Side-chain swaps in an antibody against an Anoxybacillus DUF1659 protein

How does an antibody grip a surface that is partly oily and partly polar? This site on the DUF1659 domain-containing protein from Anoxybacillus mixes leucines, valines and prolines with glutamates and strand backbone. Covering nonpolar groups is generally favorable, but polar groups stripped of water need new partners.

Target sequence: MIQRSQLRLTFEVGVTETGKPMYKNKTYVIKPNATESSLVSVAQALASLQSAPLVHVYRTDVHVLGE

Starting antibody Fv: VH: QVQLQESGPGLVKPSQTLSLTCSFSGFSLSTGATRVGWIRQPSGKGLEWLAHILARGAIYYNPSLKSRLTISKDTSKNQVSLKITSVTAADTAVYFCARGGNKGYAFSSWGQGTLVTVSS VL: DIQMTQSTSSLSASVGDRVTITCRASQSIFFLLNWYQQKPGKAVKLLIYWGSSLESGVPSRFSGSGSGTDYTLTISSLQQEDFATYFCQQSYGAIYTFGQGTKLEIK

Here is the predicted structure of the unmutated complex.
């Protein structure tokens, strides 16, 4: 059983002084039963409001083990 | 109107450094989510992404070629350059530069390409 | 590296046919998948970005679908100008890779 779910979007926002990419994460609490198609639609919409490139998408689910 | 044009040496001898220049117009590589990248295509083969550089300065390289690649930009000249060291016959290809924007983070505008042949 | 596989290297079809070209990623790329069209003597053209979004100026007979690892490009009614080579490309993690390409030829 999924107890808790989050959607995390990672945007590339700049470079460090040493030339490595700098990232910014945006995290959203989501329903455990959210479908991949609805998460895709949400991620596309949120990315369209940003000038920084979207480079990663994560879904994190916390499961209750056993019964 | 976005335009990109590649220029290169045409012929390079093995073990030398291949230098390519992308000259572009219709956009600036100084602000925003714009990027310019390099893609190559050996004769009769598919496309291979090499590198891109973002307006914000982040640089990404194809991991299999990273040790041989250097990408840089000159925003005042609207140019992006690529160098490939220690070339072999396997580096013979048409080389494209392309621009990507914030829609899709994909290459929406491409140059026509320039052929580079590595031969003795 | 994320490998992109287009298992069909060439495909023959007639004008008016419905054509489907497939692309598989070696891991989930969520929706960060793009489609390109290449014709001899012409600049490479972006068709579809983010799996299913149609680039400006691309005819509506082109559509993209899929998620996770499996993606398709569909041409609903093939036109003479659609005979070309089609490449998929992933942009997940900002390290790009292309599929090998699928050449669409006149039957």
């Amino acid at each position: 059983m999924i107890q808790r779910s989050q959607l995390r979007l990672t945007f590339e926002v700049g470079v460090t002084e040493t030339g490595k990419p700098m990232y910014k994460n945006k995290t959203y609490v989501i329903k455990p039963n959210a479908t991949e198609s609805s998460l895709v639609s949400v991620a596309q919409a949120l990315a369209s409001l940003q000038s920084a490139p979207l480079v990663h998408v994560y879904r994190t689910d916390v499961h209750v083990l056993g019964e | 109107q976005v335009q990109l044009q590649e220029s290169g040496p045409g012929l390079v001898k093995p073990s030398q450094t291949l230098s390519l220049t992308c000259s572009f117009s219709g956009f600036s590589l100084s602000t925003g989510a714009t990027r310019v990248g390099w893609i190559r295509q050996p004769s009769g083969k598919g496309l291979e992404w090499l590198a891109h550089i973002l307006a914000r300065g982040a640089i990404y390289y194809n991991p299999s070629l990273k040790s041989r690649l250097t990408i840089s930009k000159d925003t005042s000249k609207n140019q992006v350059s690529l160098k490939i060291t220690s070339v072999t016959a396997a580096d013979t290809a048409v080389y494209f530069c392309a621009r990507g924007g914030n829609k899709g983070y994909a290459f929406s505008s491409w140059g026509q390409g320039t052929l580079v042949t590595v031969s003795s | 590296d994320i490998q992109m596989t287009q298992s069909t290297s060439s495909l023959s079809a007639s004008v008016g046919d419905r054509v489907t070209i497939t692309c598989r990623a070696s891991q989930s790329i969520f929706f960060l998948l793009n489609w390109y069209q290449q014709k001899p003597g012409k600049a490479v053209k972006l068709l579809i970005y983010w799996g299913s979004s149609l680039e400006s100026g691309v005819p509506s007979r082109f559509s993209g679908s899929g998620s996770g690892t499996d993606y398709t490009l569909t041409i609903s009614s093939l036109q003479q100008e659609d005979f070309a080579t089609y490449f998929c490309q992933q942009s997940y993690g900002a390290i790009y890779t292309f599929g090998q390409g699928t050449k669409l030829e006149i039957k």

All structures and binding outcomes here are model predictions, and experiments might show something different. Antibody residues are marked HC for the heavy chain or LC for the light chain, and unmarked residues belong to the target. Numbering is sequential along each chain, with no antibody scheme applied. Each variant is made from the working design, the best so far, and compared with it.

How does swapping LC leucine 32 to phenylalanine, in CDR-L1, alter the interaction? The predicted interaction is enhanced, and this variant becomes the working design. The starting antibody cannot be placed reliably on the target, whereas LC Phe32 now rests against the target's Leu54 and Val57. A broad, flat ring plausibly covers this nonpolar patch better than a branched leucine does.

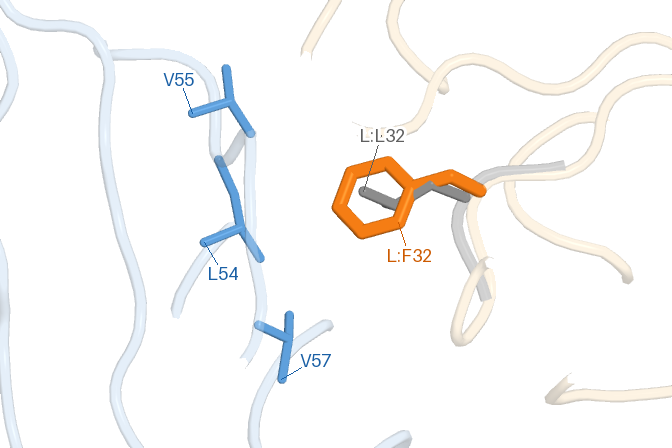
LC leucine 32 (gray) to phenylalanine (orange), with target Leu54, Val55 and Val57 in blue. Only one of the repeated predictions is pictured each time, with dashes for its possible hydrogen bonds; a bond that most other predictions lack is treated as absent in the text.

Does HC tyrosine 105 to proline, together with LC tyrosine 92 to glycine, help or hurt? It hurts predicted binding, so neither swap stays. In CDR-H3, HC Tyr105 lies against Pro53 and Leu54 and hydrogen-bonds to the Leu54 backbone, while proline makes no lasting contact. In CDR-L3, LC Tyr92 meets His56 and bonds to the Val57 backbone, while glycine only grazes Val55. New contacts with Glu12 elsewhere apparently cannot make up for the lost rings.

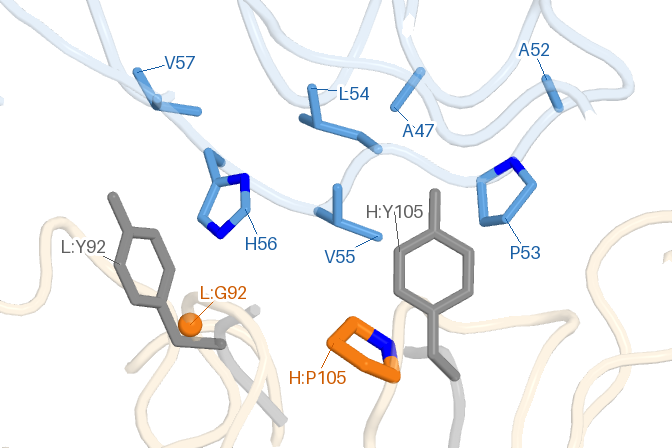
HC tyrosine 105 to proline and LC tyrosine 92 to glycine, with target Pro53 through Val57.

Is binding preserved, improved or reduced following LC tyrosine 92 to tryptophan? Greatly reduced, the model says, and the swap is dropped. Tryptophan is bulkier and lacks tyrosine's hydroxyl, which may cost the bond to the Val57 backbone. With no dependable structure for this variant, that remains a guess.

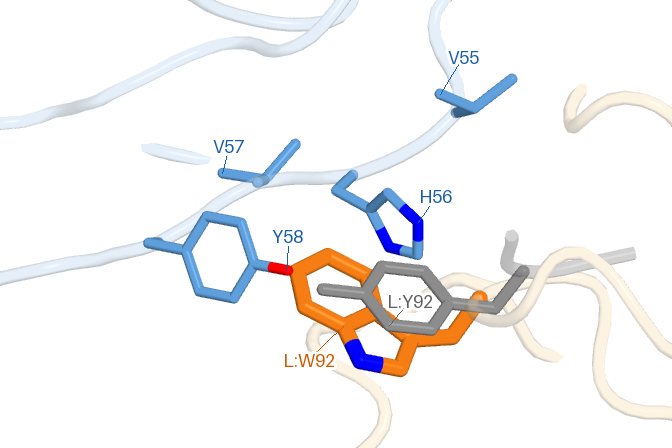
LC tyrosine 92 to tryptophan, with target Val55 through Tyr58.

Is a variant with HC tyrosine 60 to leucine and LC phenylalanine 30 to glycine predicted to bind more strongly? No, it appears to bind far more weakly, and its placement becomes uncertain. In the working design, HC Tyr60 of CDR-H2 leans on Pro21, and LC Phe30 of CDR-L1 covers Leu39, Val40 and Val57. Losing either ring could expose nonpolar surface, and their effects cannot be separated.

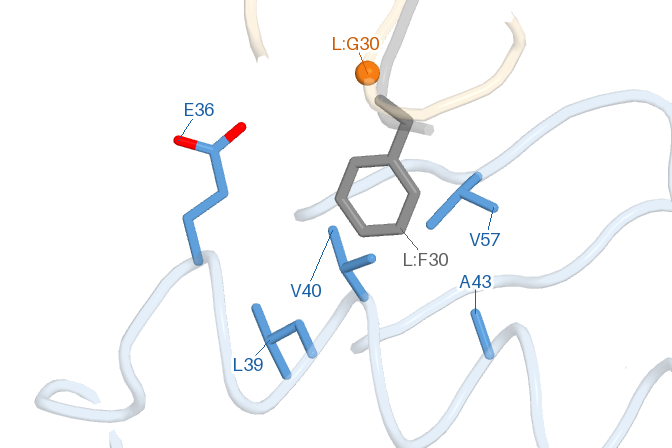
LC phenylalanine 30 to glycine, with target Leu39, Val40 and Val57.

Should HC isoleucine 59 to leucine be considered a gain-of-binding variant? No, it is predicted to lose binding. This CDR-H2 isoleucine just brushes Gly19, and leucine keeps no stable contact. Nearby, HC Ala58 comes away from Pro21, although HC Tyr60 gains a hydrogen bond to Glu12. Moving a side-chain branch may be enough to shift the loop.

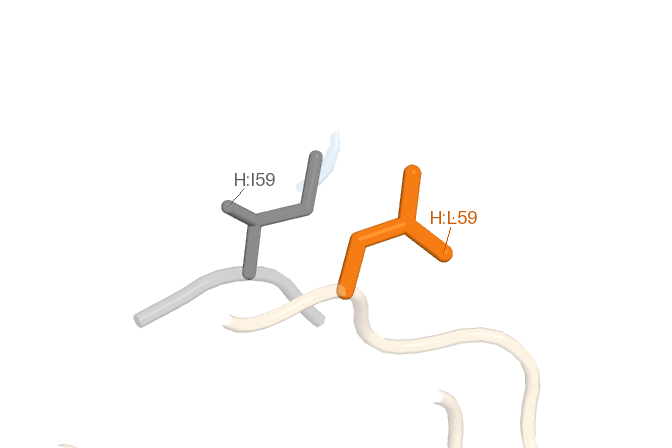
HC isoleucine 59 to leucine, with no target residue near enough to draw.

Does HC glycine 57 to leucine, with LC phenylalanine 32 to tyrosine, give better affinity than the working design has? No, much poorer predicted affinity, with no reliable complex. HC Gly57 skims Val15 and Gly19, where leucine might crowd CDR-H2. Tyrosine brings a polar hydroxyl to the ring that covers Leu54 and Val57. Either swap could be responsible.

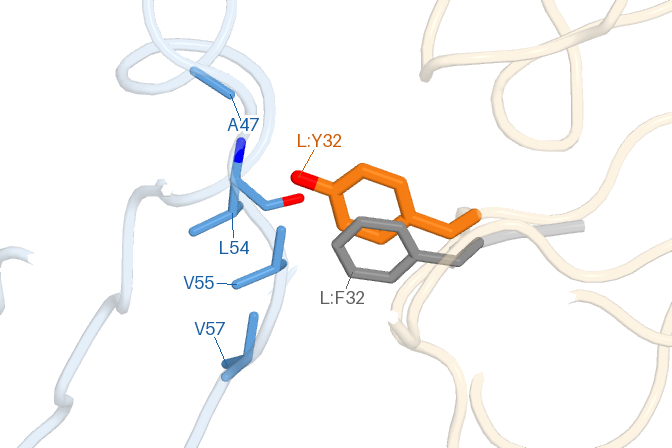
LC phenylalanine 32 to tyrosine, laid onto the earlier design's pose, with target Ala47, Leu54, Val55 and Val57.

How do HC leucine 54 to isoleucine and LC glycine 93 to alanine alter the interaction? It is sharply diminished in the model, which no longer settles on a binding arrangement. HC Leu54, in CDR-H2, hardly reaches Glu12, but LC Gly93, in CDR-L3, bonds backbone to backbone with Val55. An added methyl group might disturb so close an approach, though the isoleucine may also contribute.

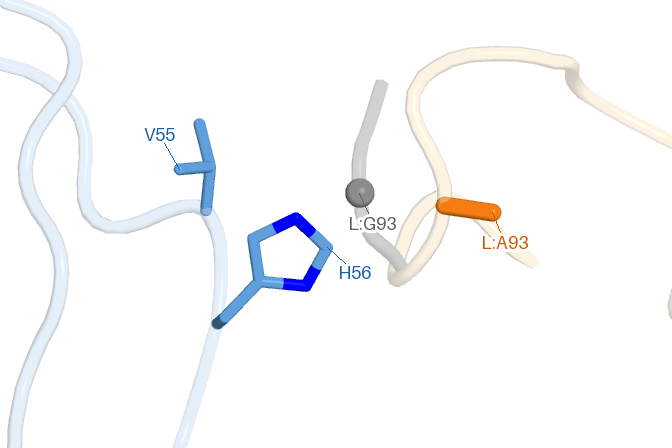
LC glycine 93 to alanine, with target Val55 and His56.

Does LC phenylalanine 32 to aspartate help or hurt? It hurts predicted binding badly, leaving no trustworthy placement. A small, charged group replaces the ring against Leu54 and Val57. Those side chains offer a carboxylate nothing in exchange for its water, which probably explains the loss.

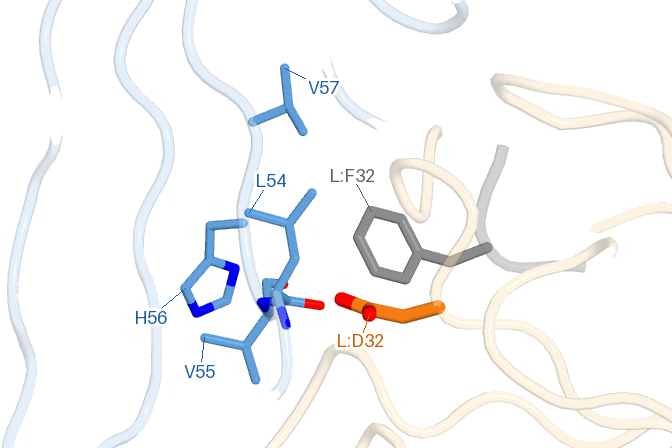
LC phenylalanine 32 to aspartate, with target Leu54 through Val57.

Following HC alanine 58 to glycine, in CDR-H2, is binding preserved, improved or reduced? Predicted binding is reduced. Alanine fits against Glu12 and Pro21, whereas glycine has only glancing contact with Glu12 and Val15. HC Tyr60 picks up contacts with Glu12, yet the missing methyl group, or a floppier loop, seems to matter more.

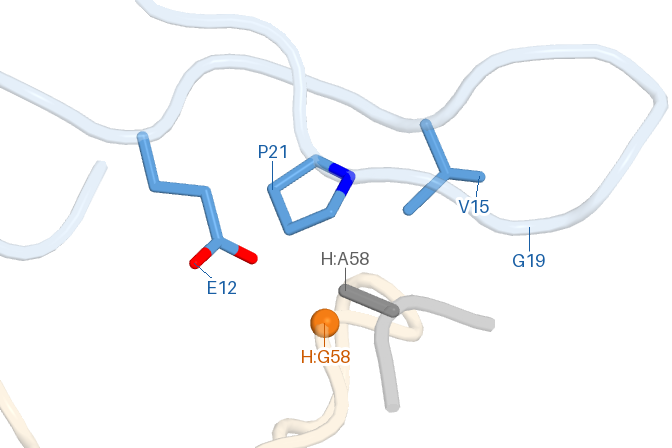
HC alanine 58 to glycine, with target Glu12, Val15, Gly19 and Pro21.

Is the LC tryptophan 50 to glutamine variant predicted to bind more strongly? No, it appears far weaker, and the model cannot position it with confidence. From CDR-L2, the tryptophan lies against Gln44 and Ala47 on the target's helix. A flexible, polar glutamine presumably cannot supply the same broad face.

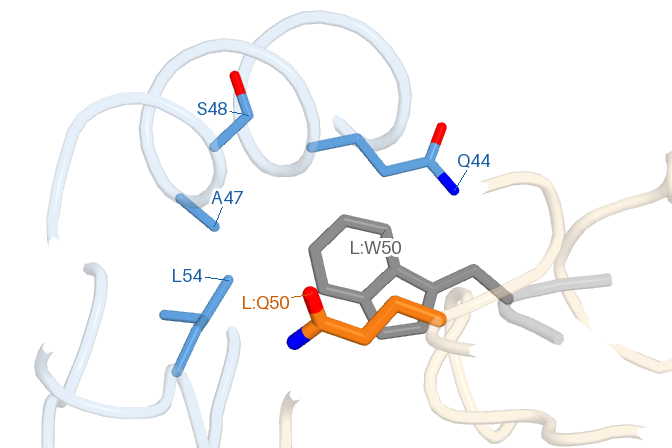
LC tryptophan 50 to glutamine, with target Gln44, Ala47, Ser48 and Leu54.

Should HC asparagine 102 to glutamine, with LC tyrosine 92 to glycine, count as a gain of binding? No, the computed loss is large, and no convincing complex remains. HC Asn102, in CDR-H3, only grazes Ser51, while LC Tyr92 engages His56 and the Val57 backbone. Both variants carrying LC Gly92 fare poorly, which casts suspicion on it, but neither tests it alone.

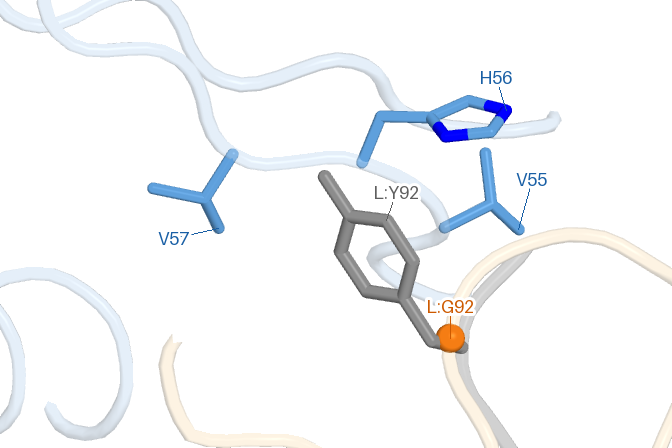
LC tyrosine 92 to glycine, with target Val55, His56 and Val57.

Does HC leucine 54 to serine, with LC tyrosine 92 to tryptophan, give better affinity than the working design has? Yes, far better predicted affinity, and both swaps join the working design. LC Trp92 gives up the bond to the Val57 backbone but spreads across His56 and Tyr58, suitable aromatic partners for a large ring. HC Ser54, like the leucine before it, scarcely meets Glu12. Its neighbors change, however: HC Ala58 reaches Val15, and HC Ile59 settles against Gly19 with a hydrogen bond between their backbones. Meanwhile, HC Tyr105 lets go of the target's Leu54.

Recall that the same tryptophan alone is much worse, so its effect depends on its company. Perhaps the smaller serine lets CDR-H2 sit closer, in an arrangement that accommodates the ring. Serine is not tested alone, so the gain belongs to the pair.

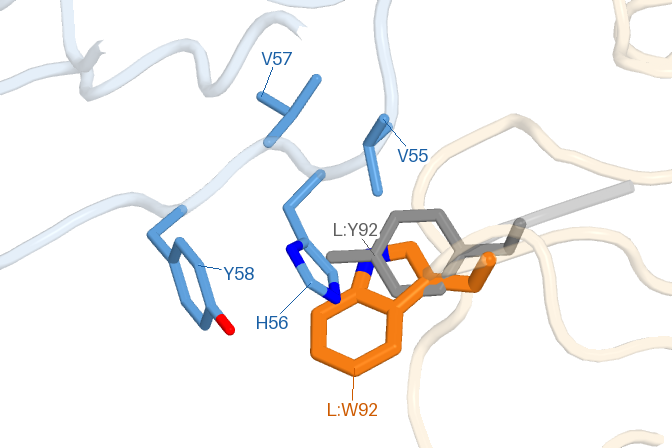
LC tyrosine 92 to tryptophan in the paired variant, with target Val55 through Tyr58.

How does HC threonine 34 to isoleucine alter the interaction? It leaves the predicted interaction essentially unaltered, and threonine stays. Neither side chain at this CDR-H1 position holds a contact with the target, so extra nonpolar surface likely has nothing to cover.

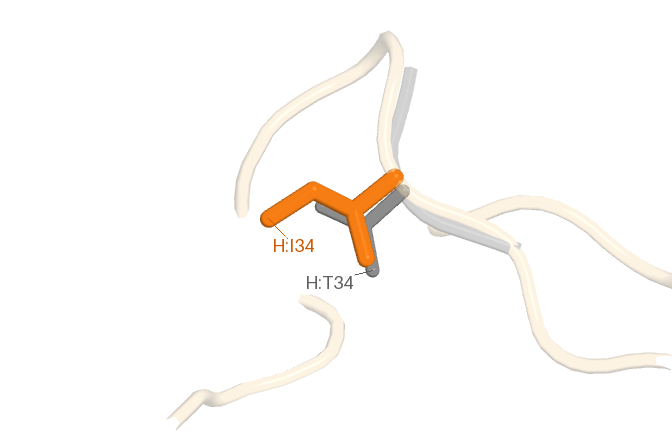
HC threonine 34 to isoleucine, with no target residue near enough to draw.

Does HC arginine 56 to tyrosine help or hurt? Neither, by prediction, so arginine remains. This CDR-H2 arginine lies along Gly14 and Val15. Tyrosine instead contacts Glu12 and Gly14, hydrogen-bonding to the side chain and backbone of Glu12. CDR-H3 gains bonds to Gln50 and Glu12, while HC Ile59 loses its packing against Gly19. Extra hydrogen bonds bring no clear benefit here, perhaps because they replace bonds to water.

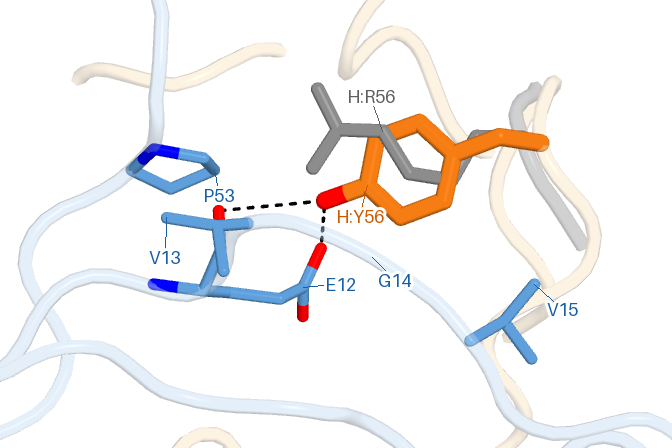
HC arginine 56 to tyrosine, with target Glu12 through Val15 and Pro53.

Is binding preserved, improved or reduced following LC phenylalanine 32 to glycine? Greatly reduced in the model. In the working design, this ring spans Leu54, Val55, His56 and Val57, and glycine holds on to none of them. Neighboring LC Phe31 also loses Val40, and several heavy-chain contacts rearrange. The likely cause is a gap in the middle of the interface, which new hydrogen bonds elsewhere do not offset.

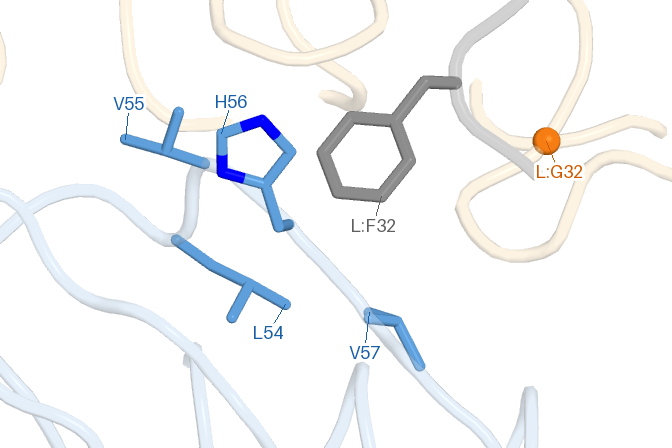
LC phenylalanine 32 to glycine, with target Leu54 through Val57.

Is the HC asparagine 102 to leucine variant predicted to bind more strongly? No, it appears to bind more weakly. Both side chains rest on Pro53, so the local contact does not explain the result. The cost may be indirect, since HC Ala58 loses Val15 and HC Ile59 no longer presses against Gly19.

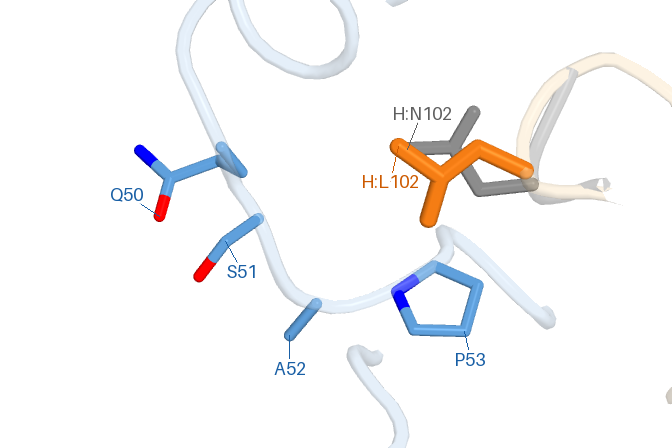
HC asparagine 102 to leucine, with target Gln50 through Pro53.

Should HC arginine 56 to phenylalanine, with HC tyrosine 60 to arginine, be considered a gain-of-binding variant? No, it loses much of its predicted binding and cannot be placed reliably. HC Arg56 normally covers Gly14 and Val15, while HC Tyr60 sits against Glu12 and Pro21 and hydrogen-bonds to Glu12 and Tyr23. Because HC position 56 tolerates tyrosine's ring, losing HC Tyr60 is the likelier cause, though that swap is not isolated.

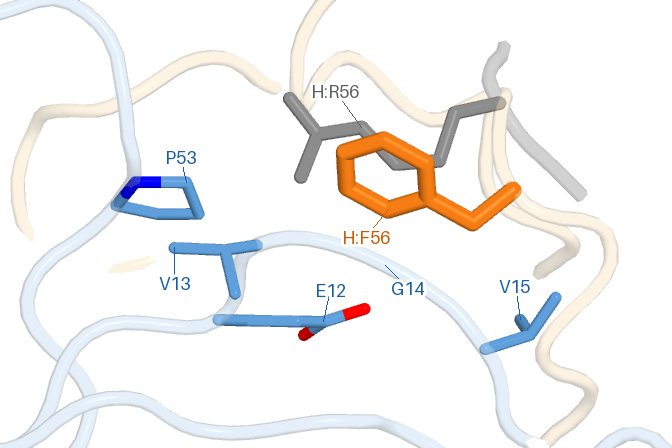
HC arginine 56 to phenylalanine, with target Glu12 through Val15 and Pro53.

The best design overall carries LC leucine 32 to phenylalanine, HC leucine 54 to serine and LC tyrosine 92 to tryptophan. It is predicted to bind far better than the starting antibody, with moderate confidence in the modelled interface.

Its sequence: VH: QVQLQESGPGLVKPSQTLSLTCSFSGFSLSTGATRVGWIRQPSGKGLEWLAHISARGAIYYNPSLKSRLTISKDTSKNQVSLKITSVTAADTAVYFCARGGNKGYAFSSWGQGTLVTVSS VL: DIQMTQSTSSLSASVGDRVTITCRASQSIFFFLNWYQQKPGKAVKLLIYWGSSLESGVPSRFSGSGSGTDYTLTISSLQQEDFATYFCQQSWGAIYTFGQGTKLEIK

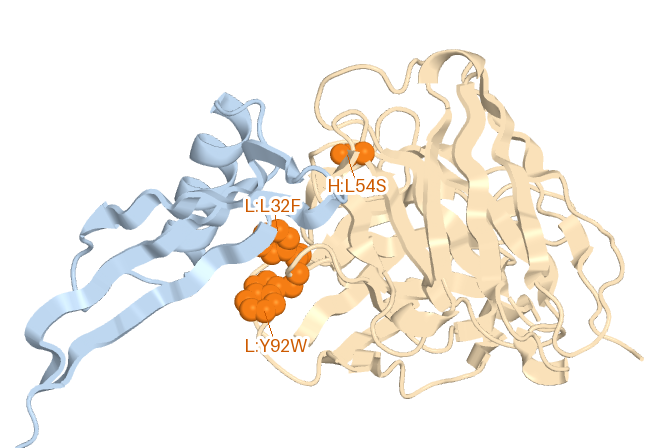
The whole final complex, with the target pale blue, the antibody pale orange and the side chains that differ from the start as orange spheres.

So what does this target want from a binder? The predictions favor aromatic rings over its helix and the adjoining stretch from Leu54 to Tyr58. LC Phe32 and LC Trp50 have the clearest support from single swaps, and LC Phe30 and LC Phe31 extend the cover around Val40 and Val57. LC Trp92 suits His56 and Tyr58 when accompanied by the small HC Ser54. On the heavy-chain side, HC Ala58 fits against Val15 and Pro21, while HC Asn102 and HC Tyr105 meet Pro53.

Around this packing, the favored design gives polar groups partners. Glu12 forms a salt bridge with HC Arg35 and a hydrogen bond with HC Tyr60, Glu36 bonds to framework residues LC Ser67 and LC Gly68, and LC Gly93 and HC Ile59 pair with the backbones of Val55 and Gly19, respectively.

HC positions 34 and 56 show some latitude. The predictions disfavor putting a charge or a gap at LC position 32, trading contacting rings for small or polar side chains, and assuming that a modest swap at HC position 58 or 59 is harmless.